# Side-chain substitutions in a minibinder against a STAS domain-containing protein

The target was a bacterial STAS domain-containing protein.

Target sequence: MKNFDNGYLQIILTRKGGAVSMSWQGKSDDSNPSVSLNPYLEQLVNELKGDELFIEYNTLKYMNSSTVMPIMQFMKNLEAGGIKTMITYDSGSDWQRATFSALQALSCIMNNITVKAI

Starting binder sequence: MNNEKVKEVFEPLYEQVESMGKEFKEDPSYTPDIVRKQAADLKGIVKDFFEDNVHDDDDDEELEELEEMYEEVLDLIDDMSEEVIEEKEAEQ

Backbone model:
Amino acid sequence: MKNFDNGYLQIILTRKGGAVSMSWQGKSDDSNPSVSLNPYLEQLVNELKGDELFIEYNTLKYMNSSTVMPIMQFMKNLEAGGIKTMITYDSGSDWQRATFSALQALSCIMNNITVKAI
Amino acid sequence: MNNEKVKEVFEPLYEQVESMGKEFKEDPSYTPDIVRKQAADLKGIVKDFFEDNVHDDDDDEELEELEEMYEEVLDLIDDMSEEVIEEKEAEQ
Repeated sequence: MKNFDNGYLQIILTRKGGAVSMSWQGKSDDSNPSVSLNPYLEQLVNELKGDELFIEYNTLKYMNSSTVMPIMQFMKNLEAGGIKTMITYDSGSDWQRATFSALQALSCIMNNITVKAI
Repeated sequence: MNNEKVKEVFEPLYEQVESMGKEFKEDPSYTPDIVRKQAADLKGIVKDFFEDNVHDDDDDEELEELEEMYEEVLDLIDDMSEEVIEEKEAEQ
């Protein structure tokens, strides 16, 4: 499994047995982030078969509205793959609360995805 | 699938569309081509969400309400993208 790093946004993966931690760090302010994120995240879904996934957004300093779409697609692909996933974000941050409201709502109709504030 | 939970997803989607439109207008890096692509991508996500979670054997009143919310979100995305693109092309 490969980390993502475009100089501004880092996605760091750590595998421990059947569990994978994914930490989003830095800033996602690309006006067209799906071009690089969608193929990266799609490949990860294929590699995560049989694993549990923990996604940590609380370390992310900023995310624009355009980045929500590849994350939504990633969640749909994880759900379709049956990959149990816990997503955490920082509810003490006004921008994270606003950004993650749609993602949290989407998770409520999914069987394998939980979105949780820290 | 609980259709009440499906309805609860639409309000955050309305807010997401509004946020996208505001951001698109404020940042010159959002070209008309990028705006078109992102609007199309969001419409695809909304369509998949509706098709995956709305069922024919639901209450007719609930089904009609969900269809209205679905069409409303799609119209909102189209209206947002058209407005943004017109504004950006006028600035050339």

All structures and binding changes described here were predicted by a computational model, not observed in experiments.

## 1. Y30V

Relative to the starting design, the first parent, Y30V was predicted to bind worse. From a binder loop, Y30 had rested against target S31 and S66 and hydrogen-bonded to the latter. Valine, short and without a hydroxyl, only grazed target S31, and the backbone of binder S29 lost its hydrogen bond to that serine. Tyrosine's reach and polar tip probably both mattered.

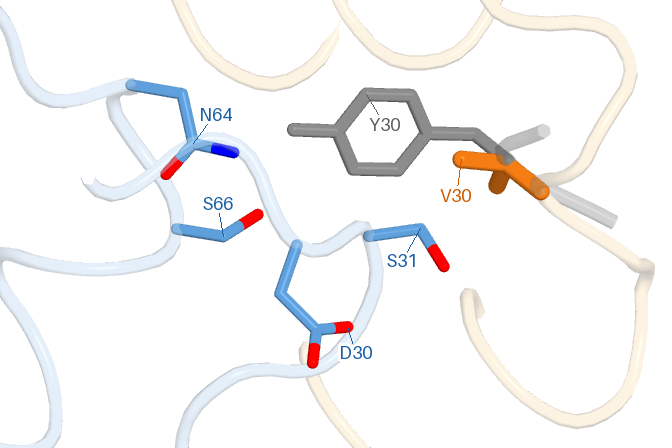
Y30V near target D30, S31, N64 and S66, with the old side chain gray, the new one orange and target residues blue. Here and below, any dashes link polar atoms that lie close in one sampled model; the text follows the consensus of the predictions, so the two can differ.

## 2. F24G

When F24G was introduced into the parent, predicted binding weakened. F24, in helix 1, had only brushed target S66. Glycine made no lasting contact, and binder Q38 stopped packing against that serine. The ring may have supported neighboring side chains, or glycine may have loosened the helix.

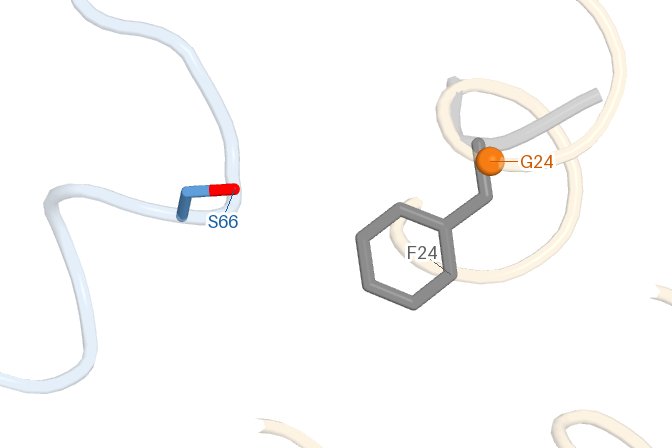
F24G beside target S66.

## 3. D48Q

The model placed D48Q below the parent. Both side chains lay against target K76 from helix 2, but glutamine lacks the negative charge that complements lysine, a plausible cause of the decline. The backbone hydrogen bond from binder S29 to target S31 also disappeared.

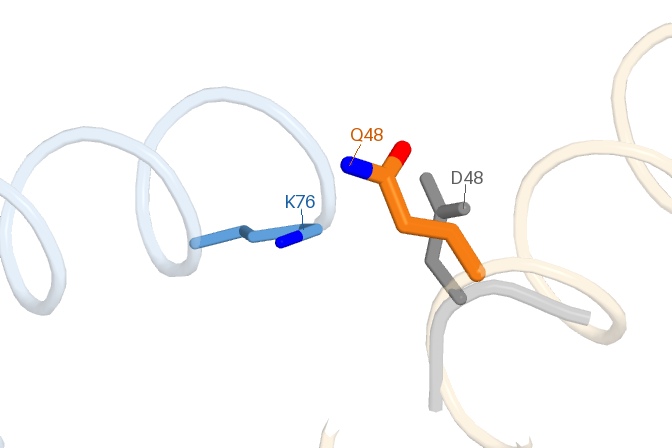
D48Q beside target K76.

## 4. M20R

Once M20R was introduced, the design became a far weaker binder in the prediction. M20, in helix 1, had lightly touched target S65 and M69. The variant could not be placed reliably on the target, perhaps because a long, charged side chain was hard to accommodate so near the nonpolar target M69.

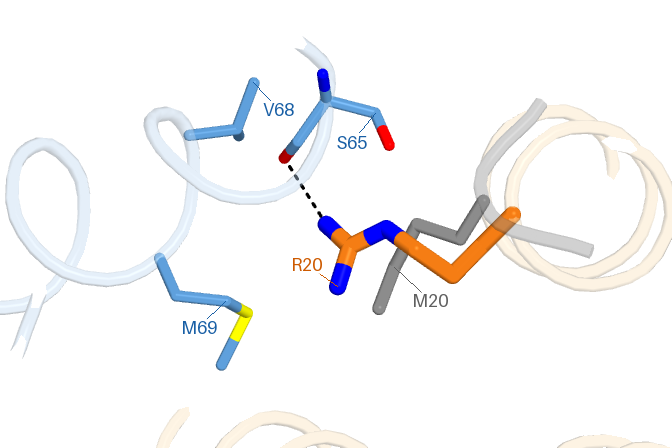
M20R near target S65, V68 and M69.

## 5. Q16K, Q38N, I45T and F49E

Taking on Q16K, Q38N, I45T and F49E brought a large computed loss of binding. In the parent, Q16 had hydrogen-bonded to the backbone of target S65, and Q38 to target S66 and the backbone of target S31. On helix 2, I45 and F49 had covered target M72 and I109, respectively. No dependable complex emerged, and with polar and hydrophobic contacts altered together, no single substitution could be blamed.

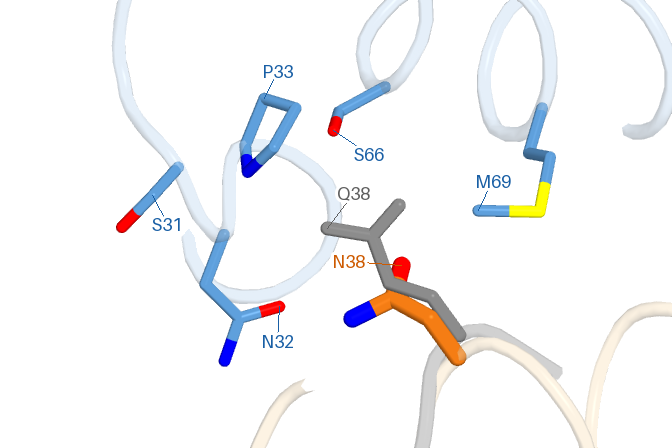
Q38N, overlaid on the parent's pose, near target S31, N32, S66 and M69.

## 6. M1V, K5M, Y30S and D52E

Given M1V, K5M, Y30S and D52E, the model expected diminished binding. Binder V1 kept the contact with target I109, while M5 and E52 only skimmed target C108 and K76, respectively. Serine at binder position 30 gave up tyrosine's packing and its hydrogen bond to target S66. This echoed Y30V, although the other substitutions may have contributed.

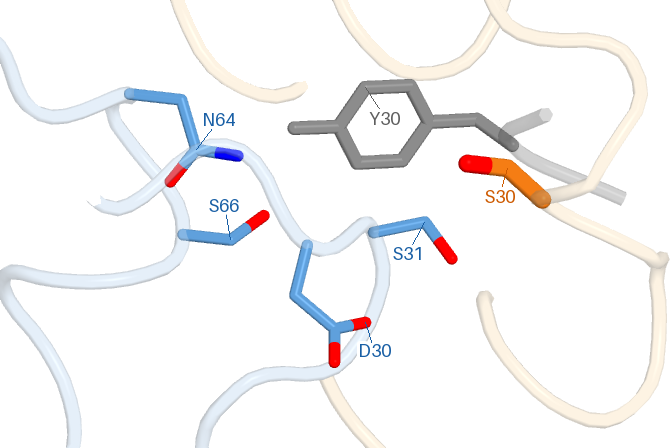
Y30S near target D30, S31, N64 and S66.

## 7. E23D, Y30L, L42K and I45E

Compared with the parent, the variant carrying E23D, Y30L, L42K and I45E was predicted to bind far worse. Binder E23 and Y30 had hydrogen-bonded to target S65 and S66, while L42 and I45 had met target M69 and M72. The new binding geometry was uncertain. A shorter acid, a missing hydroxyl and charges facing methionines were all plausible liabilities.

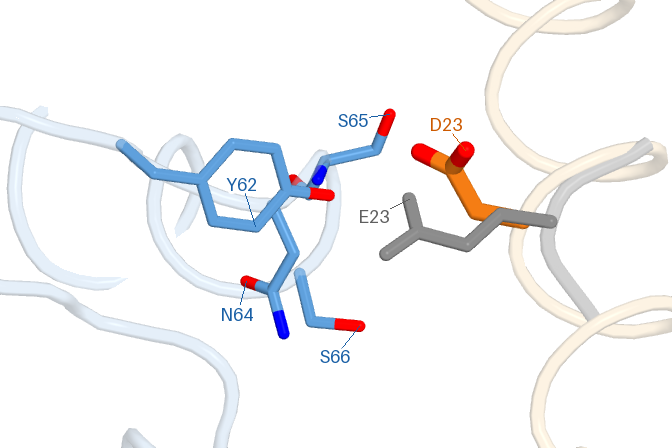
E23D, overlaid on the parent's pose, near target Y62, N64, S65 and S66.

## 8. M1N, E8N, E23P and L42V

When M1N, E8N, E23P and L42V entered the parent, modelled binding fell sharply. Binder M1 and L42 had contacted target I109 and M69, and E8 had grazed target A105. The variant had no trustworthy placement. Proline could not reproduce the hydrogen bonds from E23 to target S65 and may have distorted helix 1, but its effect was not isolated.

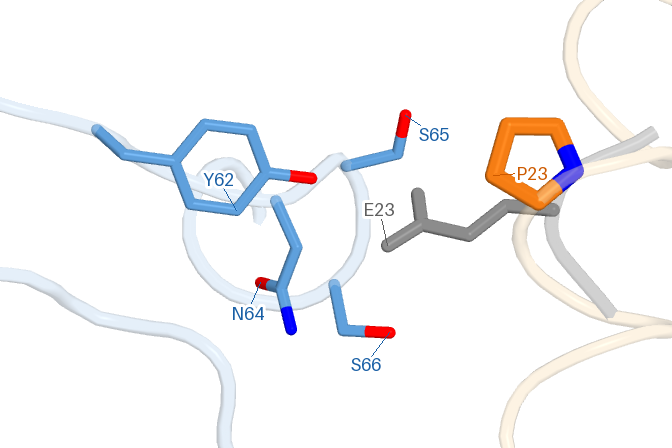
E23P, overlaid on the parent's pose, near target Y62, N64, S65 and S66.

## 9. P12A

The calculation put P12A above the parent, and this variant became the new parent. Alanine sat against target A102 as proline had. Elsewhere, binder K5 gained contact with target C108 and binder D41 with target M69, while binder E23 traded a hydrogen bond to the target S65 side chain for one to the target S66 backbone. Binder S29 lost its bond to target S31, and F49 its contact with target L106. Alanine suits a helix better than proline and may have let helix 1 settle more favorably.

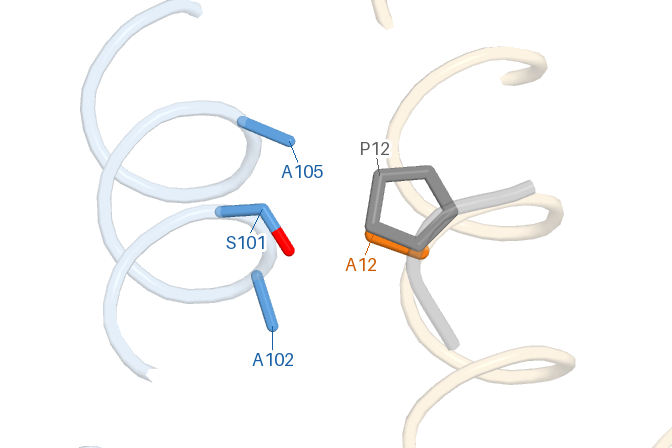
P12A near target S101, A102 and A105.

## 10. K5T, F24T, I34N and I45L

With K5T, F24T, I34N and I45L in place, the design became a weaker predicted binder. Binder T5 reached target I109 as well as C108, but T24 lost a faint contact with target S66, and N34 only brushed target S31 and N32. L45 retained target M72 but not M69. Thinner packing overall may have explained the decline.

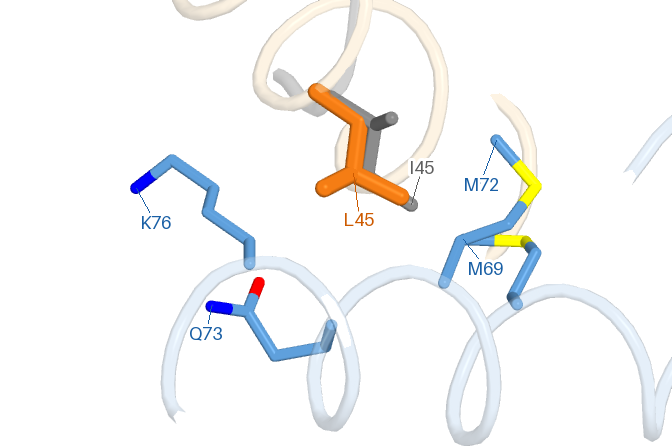
I45L near target M69, M72, Q73 and K76.

## 11. M20R, S29L, K37Q and Q38N

Adopting M20R, S29L, K37Q and Q38N resulted in a large predicted loss of binding. Binder M20 and Q38 had both lain against target M69, with Q38 also hydrogen-bonding to target S31 and S66, whereas binder S29 and K37 had been marginal. No reliable complex was found. M20R had been very damaging alone and may have sufficed here.

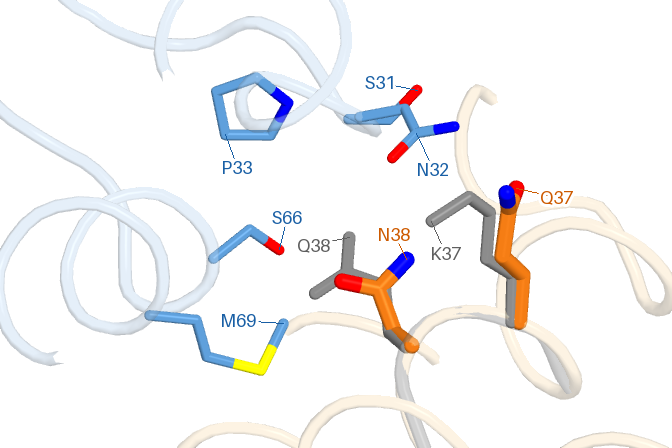
Q38N and K37Q, overlaid on the parent's pose, near target S31, N32, S66 and M69.

## 12. I85V

Given I85V, the model expected essentially unaltered binding, and the parent was kept. Neither side chain at this helix 3 position made steady contact with the target. Binder M20 gained packing against target S65, without evident benefit.

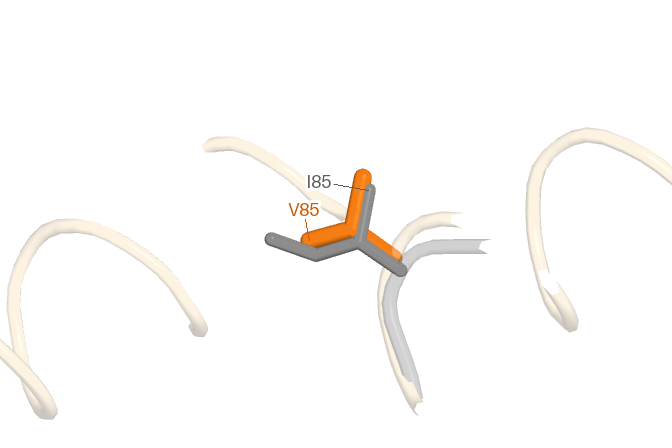
I85V, with no target residue close enough to be drawn.

## 13. I45F

Relative to the parent, I45F was predicted to bind better, and it was carried forward. Phenylalanine kept isoleucine's contacts with target M69 and M72 and extended to target L106, which binder F49 also regained. Although binder M20, Q38 and D41 lost their packing against target M69, the larger ring probably filled this hydrophobic patch more completely than isoleucine or leucine had.

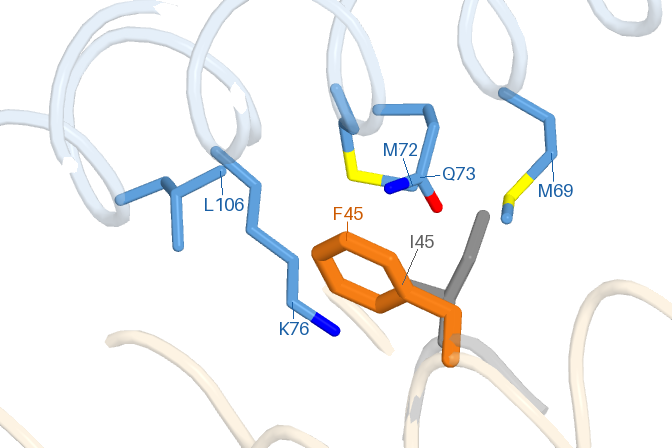
I45F near target M69, M72, Q73, K76 and L106.

## 14. L13F, E23K, Y30F and K37D

When L13F, E23K, Y30F and K37D were introduced, computed binding was greatly weakened. Binder L13 had leaned on target M72, and K37 had scarcely reached target N32. E23K reversed the charge of a residue bonded to the backbone of target S65 and S66, while Y30F removed the hydroxyl bonded to target S66. With no dependable structure for the variant, these remained only possible causes.

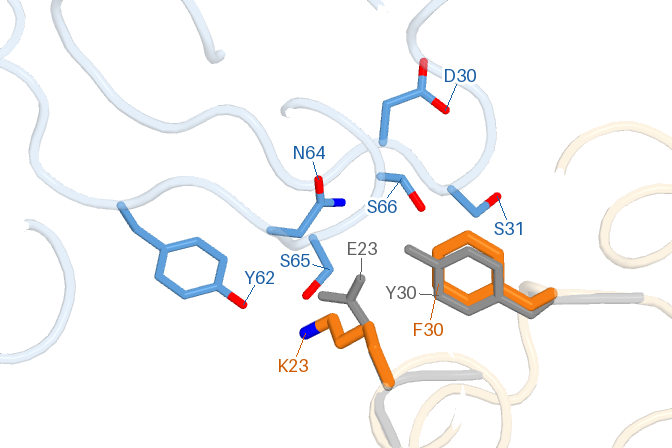
Y30F and E23K, overlaid on the parent's pose, near target S31, N64, S65 and S66.

## 15. K37Q

The model placed K37Q about level with the parent, which was retained. Lysine on helix 2 had made only glancing contact with target N32, and glutamine made none that persisted, suggesting that this position contributed little.

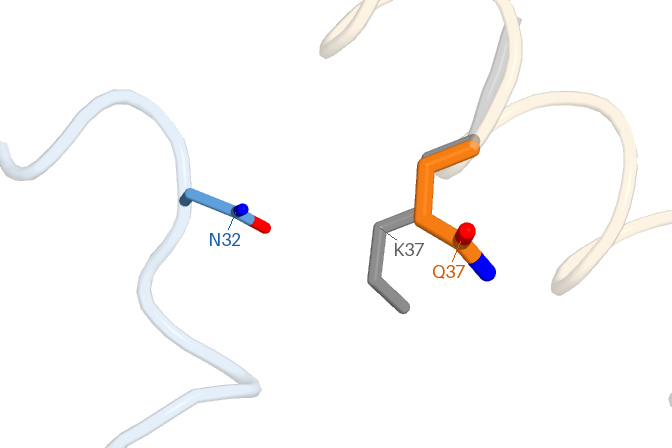
K37Q beside target N32.

## 16. E8N, V17A, M20L and L66A

Once E8N, V17A, M20L and L66A were introduced, the design became a tighter predicted binder and the new parent. Binder L20 nestled against target S65, which methionine had only brushed. N8 stayed marginal at target A105, and binder A17 and A66 made no steady target contact. Binder K5 gained target I109 and S29 recovered its backbone bond to target S31, while I34 lost target S31 and F49 lost target L106. M20L was the clearest direct change, but the gain could be assigned only to the group.

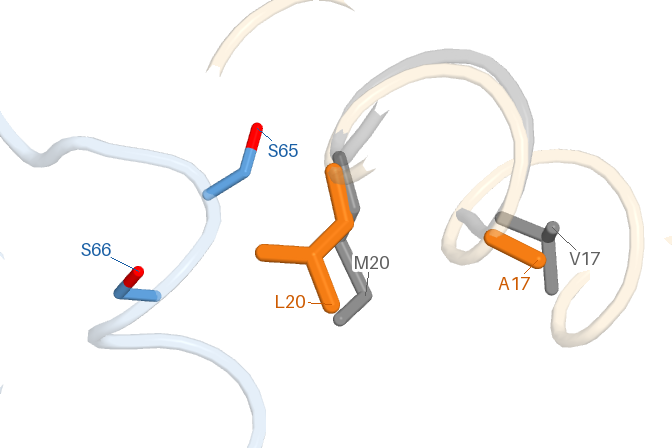
M20L and V17A, shown with target S65 and S66.

## 17. Q16Y, Y30W, Q38A and F45R

Taking on Q16Y, Y30W, Q38A and F45R led to a large loss of modelled binding. Binder Y16 kept the hydrogen bond to the backbone of target S65 and packed more broadly. However, W30 lacked the bond to target S66, and A38 lacked those to target S31 and S66. R45 bonded to target Q73 but abandoned target M69, M72 and L106, and binder L13 also lost target M72. The new contacts apparently could not offset these losses.

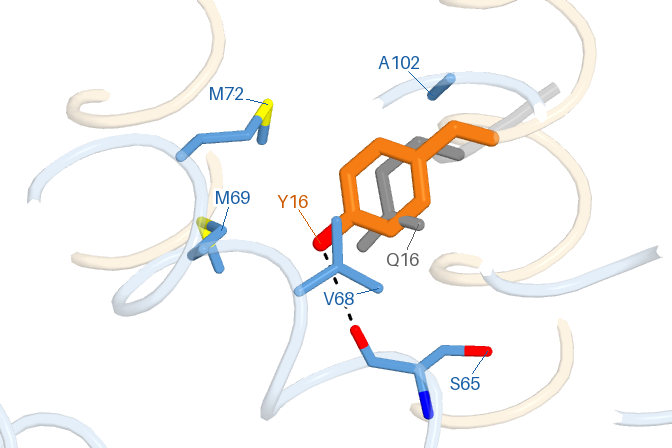
Q16Y near target S65, V68, M69, M72 and A102.

## 18. E72D

For E72D, the model expected much the same binding, and the parent stood. The substitution conserved the charge at a helix 3 position where neither residue engaged the target.

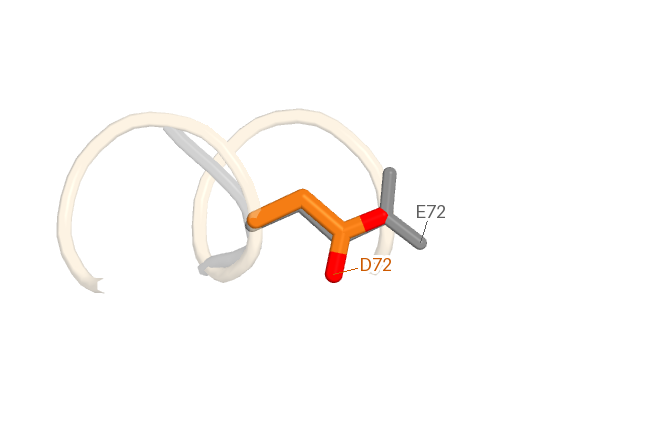
E72D, with no target residue near enough to be shown.

## 19. S29A

Relative to the parent, S29A was predicted to bind about equally well, and it was not kept. This binder loop residue hydrogen-bonded to target S31 through its backbone both before and after, which probably made the serine hydroxyl dispensable.

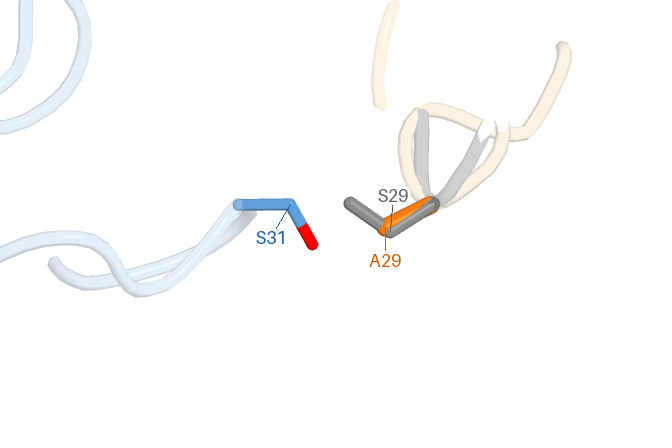
S29A beside target S31.

## The final design and what the predictions favored

The best design was variant 16, which carried E8N, P12A, V17A, M20L, I45F and L66A and was predicted to bind far better than the starting design, with a confidently modelled interface.

Final sequence: MNNEKVKNVFEALYEQAESLGKEFKEDPSYTPDIVRKQAADLKGFVKDFFEDNVHDDDDDEELEEAEEMYEEVLDLIDDMSEEVIEEKEAEQ

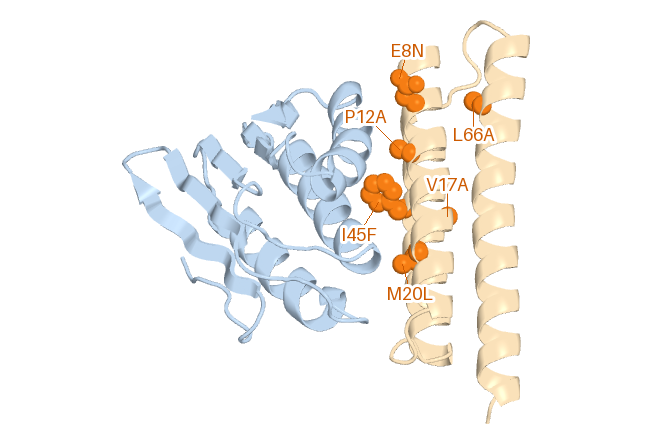
The final complex, with the target pale blue, the binder pale orange and side chains that differ from the start as orange spheres.

The predictions favored hydrogen-bonding partners for the target's serines. Binder Q16 and E23 engaged the backbone around target S65, Y30 offered a ring and a hydroxyl to target S66, and Q38 bridged target S31 and S66. Beside them, binder position 20 suited a nonpolar residue such as leucine.

Against the target's hydrophobic helical surface, they favored phenylalanine at binder position 45, spanning target M69, M72 and L106, accompanied by nonpolar V9, L13 and F49. Alanine was preferred to proline at binder position 12, and aspartate to glutamine at 48, where it formed a salt bridge with target K76 in the final complex.

The predictions disfavored arginine at binder position 20, glycine at 24 and small replacements for Y30. On the less certain evidence of combined substitutions, they also disfavored replacing binder E23 or Q38, or placing charges at the hydrophobic positions 42, 45 and 49.